Scientist: The target is a Roadblock/LAMTOR2 domain-containing protein from Enterobacterales.

Its sequence is: MTSILPFAIEDAGTLSTELSQQIQQLLLEFARNHPVMGELLVATADGYEVAAVLKEEDPGRLHKIAAMTSSLLGVGAAMLNEIDAGGQKAITVEGERDNILLWQVATQRFPLCLTVVASAQEPLGQLFWLLRQLAAAIAEICHAQPDLPPSQEYYYE

The starting minibinder is: HPNYTPGEERELRRALIEKLRRRIAAFKEVIEMLGEAYDAIAAQRIDPGDYGAVDAQRKLLAIVAAERAKVKGRLRDYQRALARNERLL

Predicted complex (target, then binder):
Amino acid sequence: MTSILPFAIEDAGTLSTELSQQIQQLLLEFARNHPVMGELLVATADGYEVAAVLKEEDPGRLHKIAAMTSSLLGVGAAMLNEIDAGGQKAITVEGERDNILLWQVATQRFPLCLTVVASAQEPLGQLFWLLRQLAAAIAEICHAQPDLPPSQEYYYE
Amino acid sequence: HPNYTPGEERELRRALIEKLRRRIAAFKEVIEMLGEAYDAIAAQRIDPGDYGAVDAQRKLLAIVAAERAKVKGRLRDYQRALARNERLL
């Protein structure tokens, strides 16, 4: 069997350039309007980065956070399944200095994970409220796009 | 559908190769972290008479090992994709 073009795996885990740019602009605007949110990351469920607003510019850190949060969600989903608790909605990890909030954003083709890293001094209720608003806005952007595969510039006829 | 010149295609492929390398490095780190988490869970001292705790430890170890295996599968897929793209460059 001849392999499909080399970008097939990447396309399954990557949103179109236009969609990714729209999400990036949304994150930048949200971070500007709500500094309490700290760092923001949107990634696919398989751990592929889509957009981010990080305090330090470090591409390695971006990919690491995306991969780590994917696995944390995988473990969380398995734990919920073990106790028959239904589908996973979110994970909160409370640390002494920072809290990490992971929120699943349901889309029709490429489920996304929204991650927030914020100071532990910020009230979690405020962060949940903001995270819910941001997740809804991301879902609206994804819904407004045609239901087309991610960029296929290398694979069309 | 847009058409790319050979030069434009080479530049897009180089960018994809760099992205694949970064993702591969990240998945390797996660595999190591999941192994460390497995070892930490296995090292917990549990009263052997507390059958619920023993069972919970066993189940959590299995869950972590399964996630580690999934990440290893993704890593192999991306390593193959990287090799293909390097040949095409």

All structures and binding outcomes here come from computation, not experiment. What does Y78T, in the binder's second helix, do?

Colleague: It ranks far higher and becomes the baseline. Tyr78 rests against the target's Tyr48, which threonine only grazes. The binder shifts, bringing its Leu12 against target Ile9, and its Leu16 and Lys19 to target Asp11, the lysine through a salt bridge. Removing the bulky ring may let the first helix settle better.

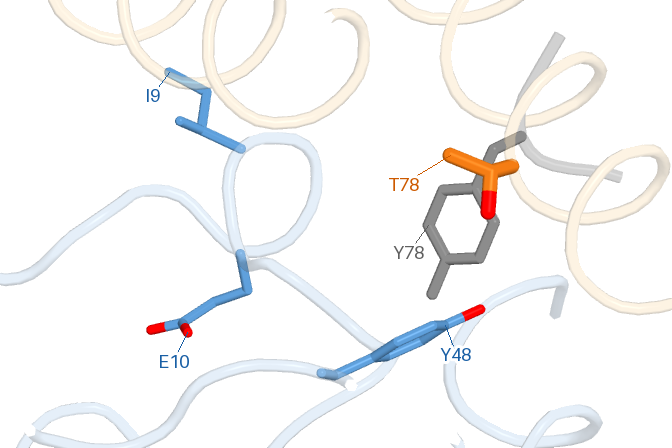
Y78T near target Ile9, Glu10 and Tyr48, with the old side chain gray, the new one orange and target residues blue. In every panel, a dashed line is a polar contact in that particular model; only those that persist from model to model count as bonds in the text.

Scientist: And R23K, in the first helix?

Colleague: That is a large predicted loss. Arg23 forms salt bridges with target Asp11 and Glu49, whereas lysine keeps only the Glu49 bridge. The binder moves and gives up the contacts it just gained. Charge alone seems insufficient, perhaps because arginine's broader tip can span both acids.

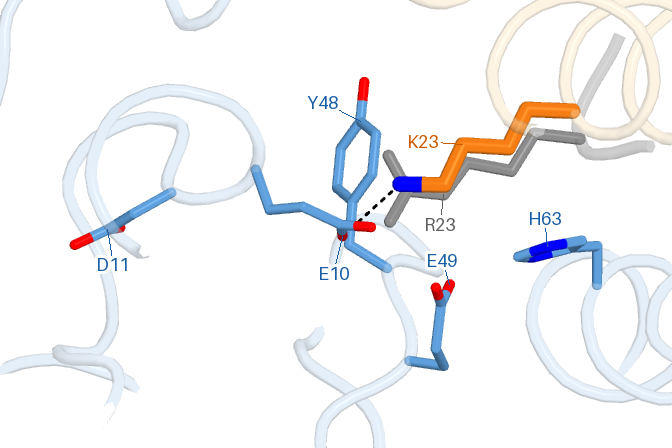
R23K beside target Asp11, Tyr48, Glu49 and His63.

Scientist: What about R23G/R84M?

Colleague: The pair comes out far behind, with no reliable placement on the target. Glycine removes the side chain that bridges both acids, while binder Arg84, in the second helix, has no stable contact to lose. Position 23 is the likelier cause, though it isn't isolated here.

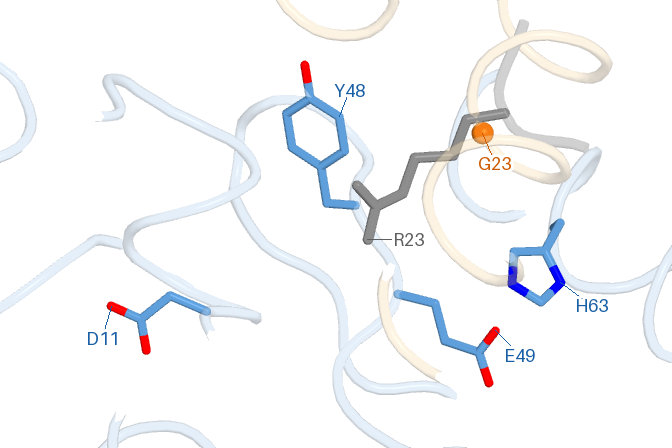
R23G with target Asp11, Tyr48 and Glu49.

Scientist: How does H1P/Y4R fare, in the opening loop?

Colleague: It ranks about level, so the baseline stays. His1 and Tyr4 only brush the target's N-terminal stretch, and neither replacement finds a lasting partner.

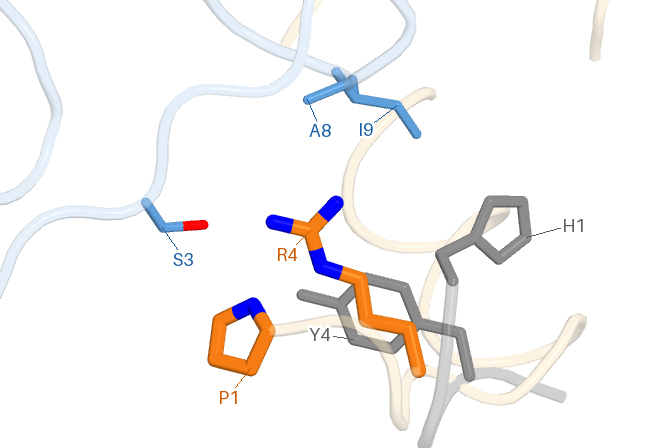
H1P/Y4R near target Ser3, Ala8 and Ile9, with the old binder overlaid on the new pose.

Scientist: And K19R/V30A, both in the first helix?

Colleague: Together they are predicted to be harmful. Arg19 loses lysine's salt bridge to target Asp11, and Ala30 appears too short to reproduce valine's packing against target Ala67 and Met68. Either change could account for the decline.

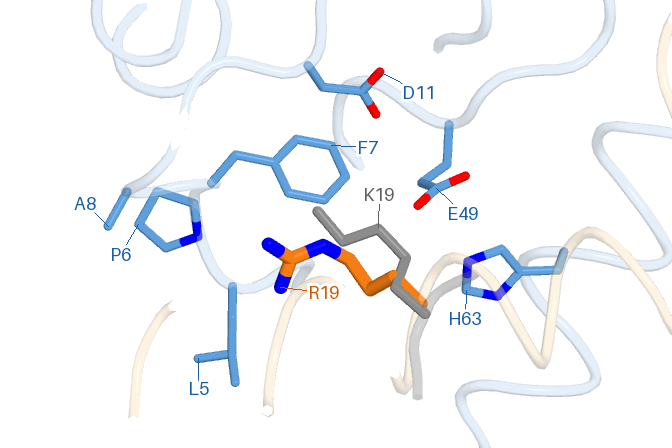
K19R near target Asp11, Glu49 and His63.

Scientist: What happens with L12M, earlier in that helix?

Colleague: It is predicted to be harmless, but brings no gain and isn't kept. Methionine lies against target Ile9 as leucine does, so either hydrophobic side chain seems to serve.

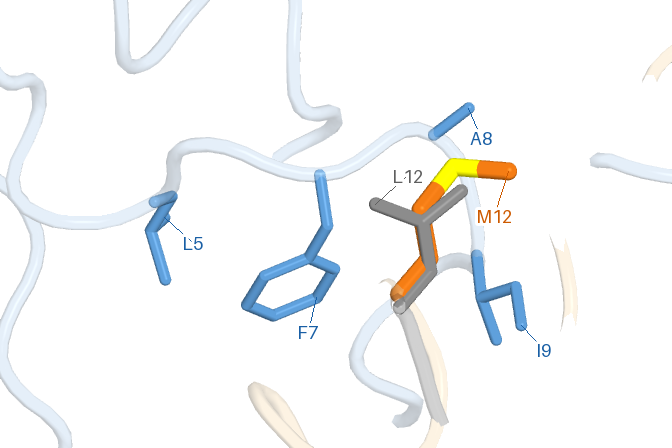
L12M beside target Phe7, Ala8 and Ile9.

Scientist: What about two tyrosines in the first helix, K19Y/A26Y?

Colleague: This variant ranks far lower, and its binding mode is uncertain. Tyrosine lacks the charge that Lys19 offers target Asp11, and might crowd target His63 where the small Ala26 fits. This pair alone can't separate those effects.

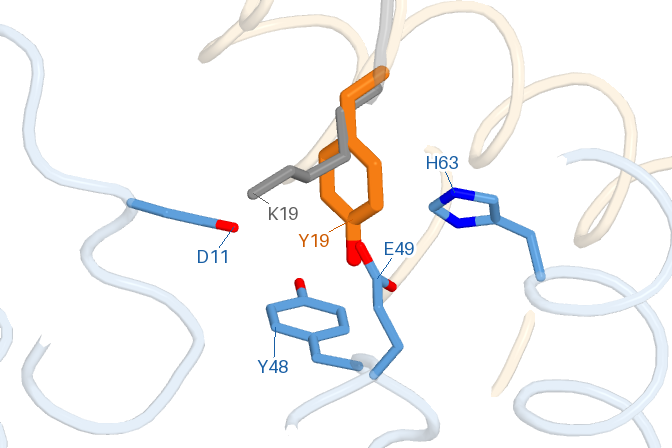
K19Y overlaid on the earlier design's pose, near target Asp11, Glu49 and His63.

Scientist: And M33S/T78R, one in each helix?

Colleague: They come out behind in the prediction. Arg78 gains packing and a hydrogen bond with target Tyr48, plus a salt bridge to target Glu157. However, Ser33 loses methionine's hydrophobic contact with target Met68, and binder Lys19 stops packing against target Glu49. Those losses may outweigh the gains, or bulk at 78 may itself be unwelcome.

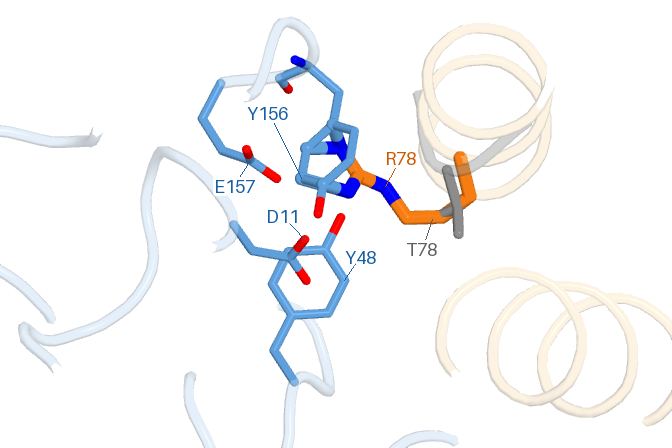
T78R with target Tyr48, Tyr156 and Glu157.

Scientist: How does V30R do?

Colleague: It brings a large predicted loss, with no dependable pose. Val30 sits against target Ala67 and Met68, a nonpolar patch that probably cannot accommodate a long, charged side chain.

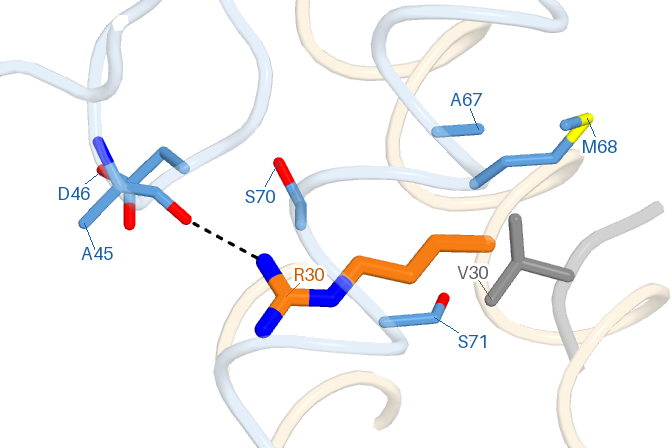
V30R near target Ala67, Met68 and Ser71.

Scientist: What of Y4R/E9D?

Colleague: The ranking hardly moves, and neither is kept. Position 4 trades a glancing contact with target Leu5 for one with Ile9. In the binder's first helix, the shorter Asp9 still leans on that isoleucine, as Glu9 does.

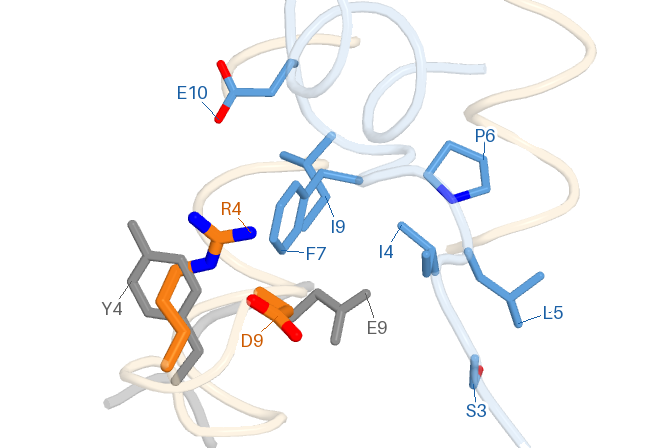
Y4R/E9D beside target Leu5, Pro6 and Ile9.

Scientist: And K19Y by itself?

Colleague: It falls far behind, without a trustworthy pose, so this mutation is damaging even without A26Y. Lys19 pairs with target Asp11 and lies along Glu49 and His63. Since arginine also loses that bridge, I infer that both lysine's charge and its shape matter.

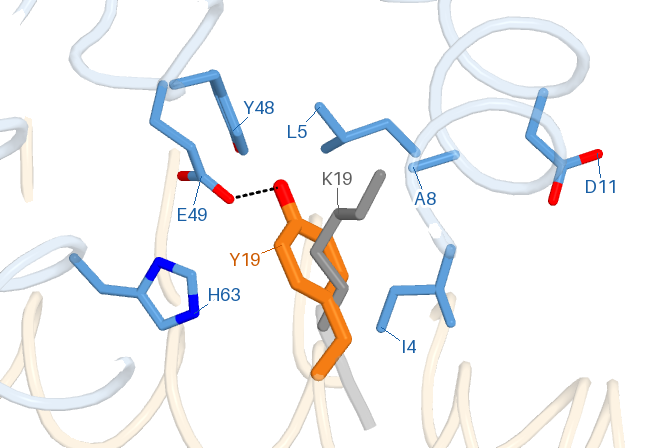
K19Y with target Asp11, Tyr48, Glu49 and His63.

Scientist: What does R23I/I63F give?

Colleague: A much lower rank, and no convincing placement. Isoleucine cannot replace Arg23's salt bridges. In the second helix, phenylalanine may be too big for Ile63's seat against target Val75, Ala78 and Met79, but the change at 23 could explain the result alone.

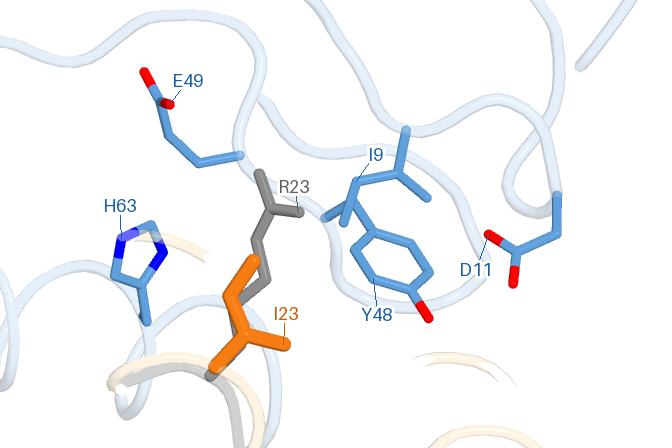
R23I near target Asp11, Tyr48 and Glu49.

Scientist: And R22F, in the first helix?

Colleague: That ranks higher and becomes the baseline. Phenylalanine keeps arginine's contacts with target Pro59 and His63 and adds Gly60. A flat ring plausibly suits the surface left open by glycine's lack of a side chain.

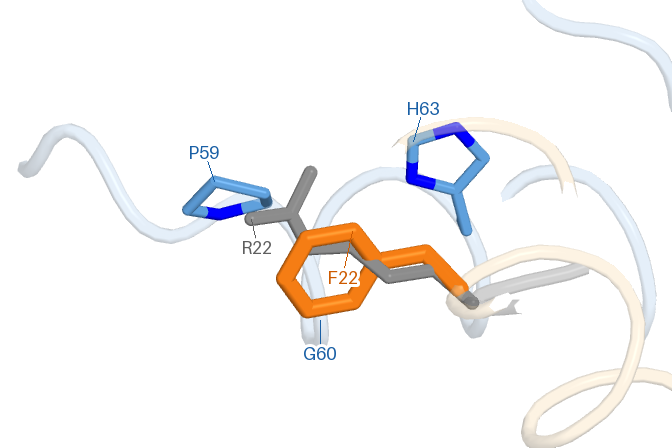
R22F beside target Pro59, Gly60 and His63.

Scientist: How about E9R/L12K?

Colleague: It comes out about even, so the baseline holds. Glu9 contacts target Ser3 and Ile9, whereas Arg9 turns to target Tyr155 and the backbone of Tyr156. Lys12 largely gives up leucine's packing on target Ile9, while binder Arg13 gains a salt bridge to target Glu157. These exchanges may cancel out.

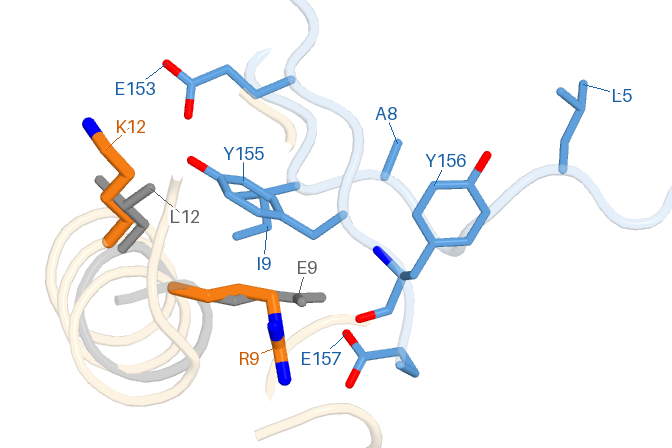
E9R/L12K near target Ile9, Tyr155, Tyr156 and Glu157.

Scientist: What happens with Y4S/E67N?

Colleague: The pair is predicted to be very harmful. Position 4 has no stable contact before or after, which points toward 67, in the second helix. Yet Asn67 keeps glutamate's contacts with target Ser71 and Val75, even adding a hydrogen bond to Ser71's backbone. The binder shifts and its Leu12 leaves target Ile9, but the contacts don't clearly explain so large a drop.

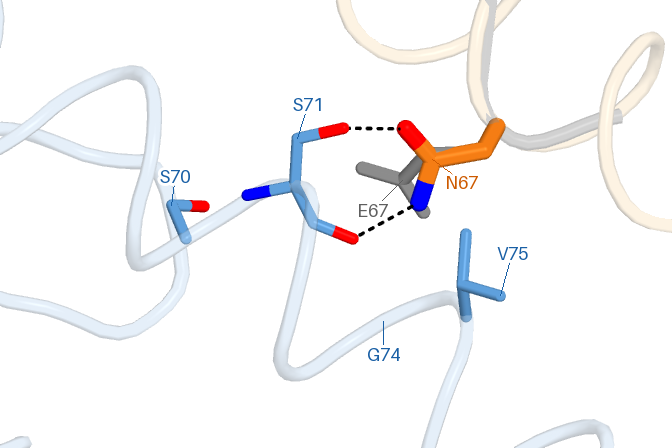
E67N with target Ser70, Ser71, Gly74 and Val75.

Scientist: And L12V/T78N?

Colleague: That is a predicted gain, and both join the baseline. Val12 preserves the contact with target Ile9, while Asn78 hydrogen-bonds to target Tyr48, which threonine scarcely reaches. The new bond is a plausible reason, although neither mutation is assessed alone.

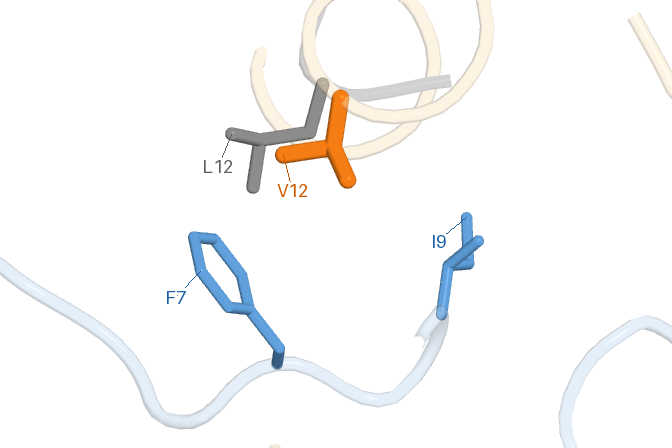
L12V beside target Phe7 and Ile9.

Scientist: What about N3R/Y4R, in the loop?

Colleague: The rank is essentially unchanged, and neither carries forward. Position 3 still has no steady partner, and Arg4 swaps tyrosine's packing on target Pro6 for faint contacts with Phe7 and Ile9. The loop seems to contribute little.

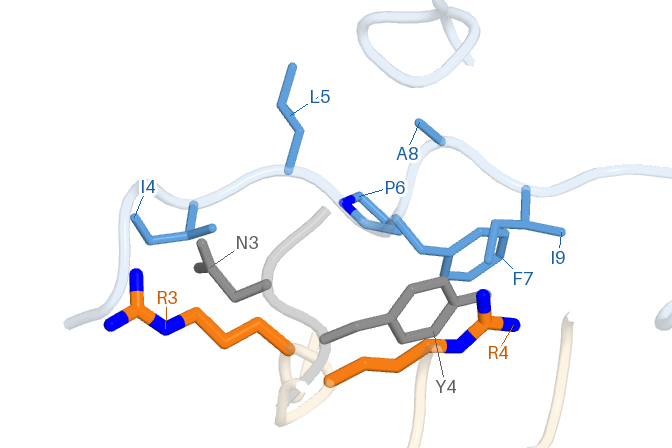
N3R/Y4R near target Pro6, Phe7 and Ile9.

Scientist: And N85S, toward the end of the second helix?

Colleague: It is predicted to be harmless, with no gain to keep. Asn85 only skims target Ile9. Serine loses that touch, and binder Glu9 also leaves Ile9, at no apparent cost.

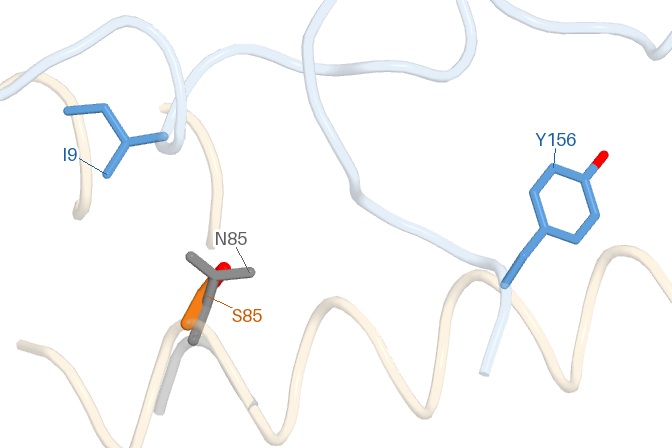
N85S with target Ile9 and Tyr156.

Scientist: Which design is best overall?

Colleague: The one carrying L12V/R22F/Y78N relative to the start. It ranks far above the starting design, and its interface is predicted with confidence.

Its sequence is: HPNYTPGEEREVRRALIEKLRFRIAAFKEVIEMLGEAYDAIAAQRIDPGDYGAVDAQRKLLAIVAAERAKVKGRLRDNQRALARNERLL

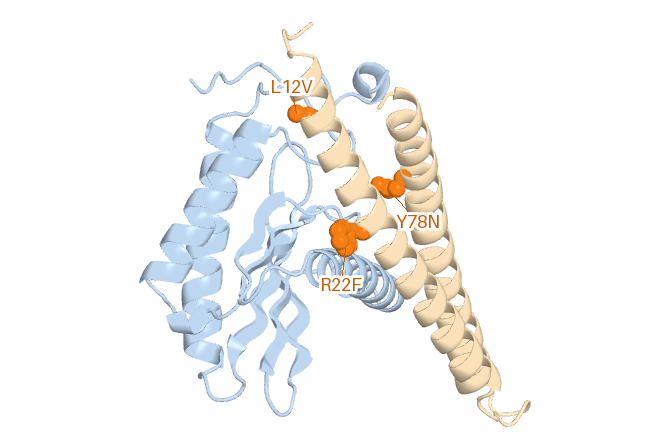
The final complex, with the target pale blue, the binder pale orange and the side chains changed by L12V/R22F/Y78N as orange spheres.

Scientist: So what does this target want from a binder?

Colleague: The predictions favor lysine at binder position 19 and arginine at 23, facing the target's acidic Asp11 and Glu49. Along the same helix, they favor phenylalanine at 22 over target Pro59, Gly60 and His63, and the hydrophobic Val30 against target Ala67 and Met68. Binder Ala26 and Met33 look worth keeping, though their evidence comes from paired mutations.

On the second helix, they favor a small polar residue at 78 beside target Tyr48, with asparagine in the best design. Paired mutations also tentatively support keeping binder Ile63 against target Val75, Ala78 and Met79, and binder Glu67 at target Ser71.

The binder's opening loop and positions 9, 12 and 85 tolerate the changes tried. The predictions disfavor replacing its Lys19 or Arg23, even with the same charge, putting a long charged side chain at 30, or retaining the bulky tyrosine at 78.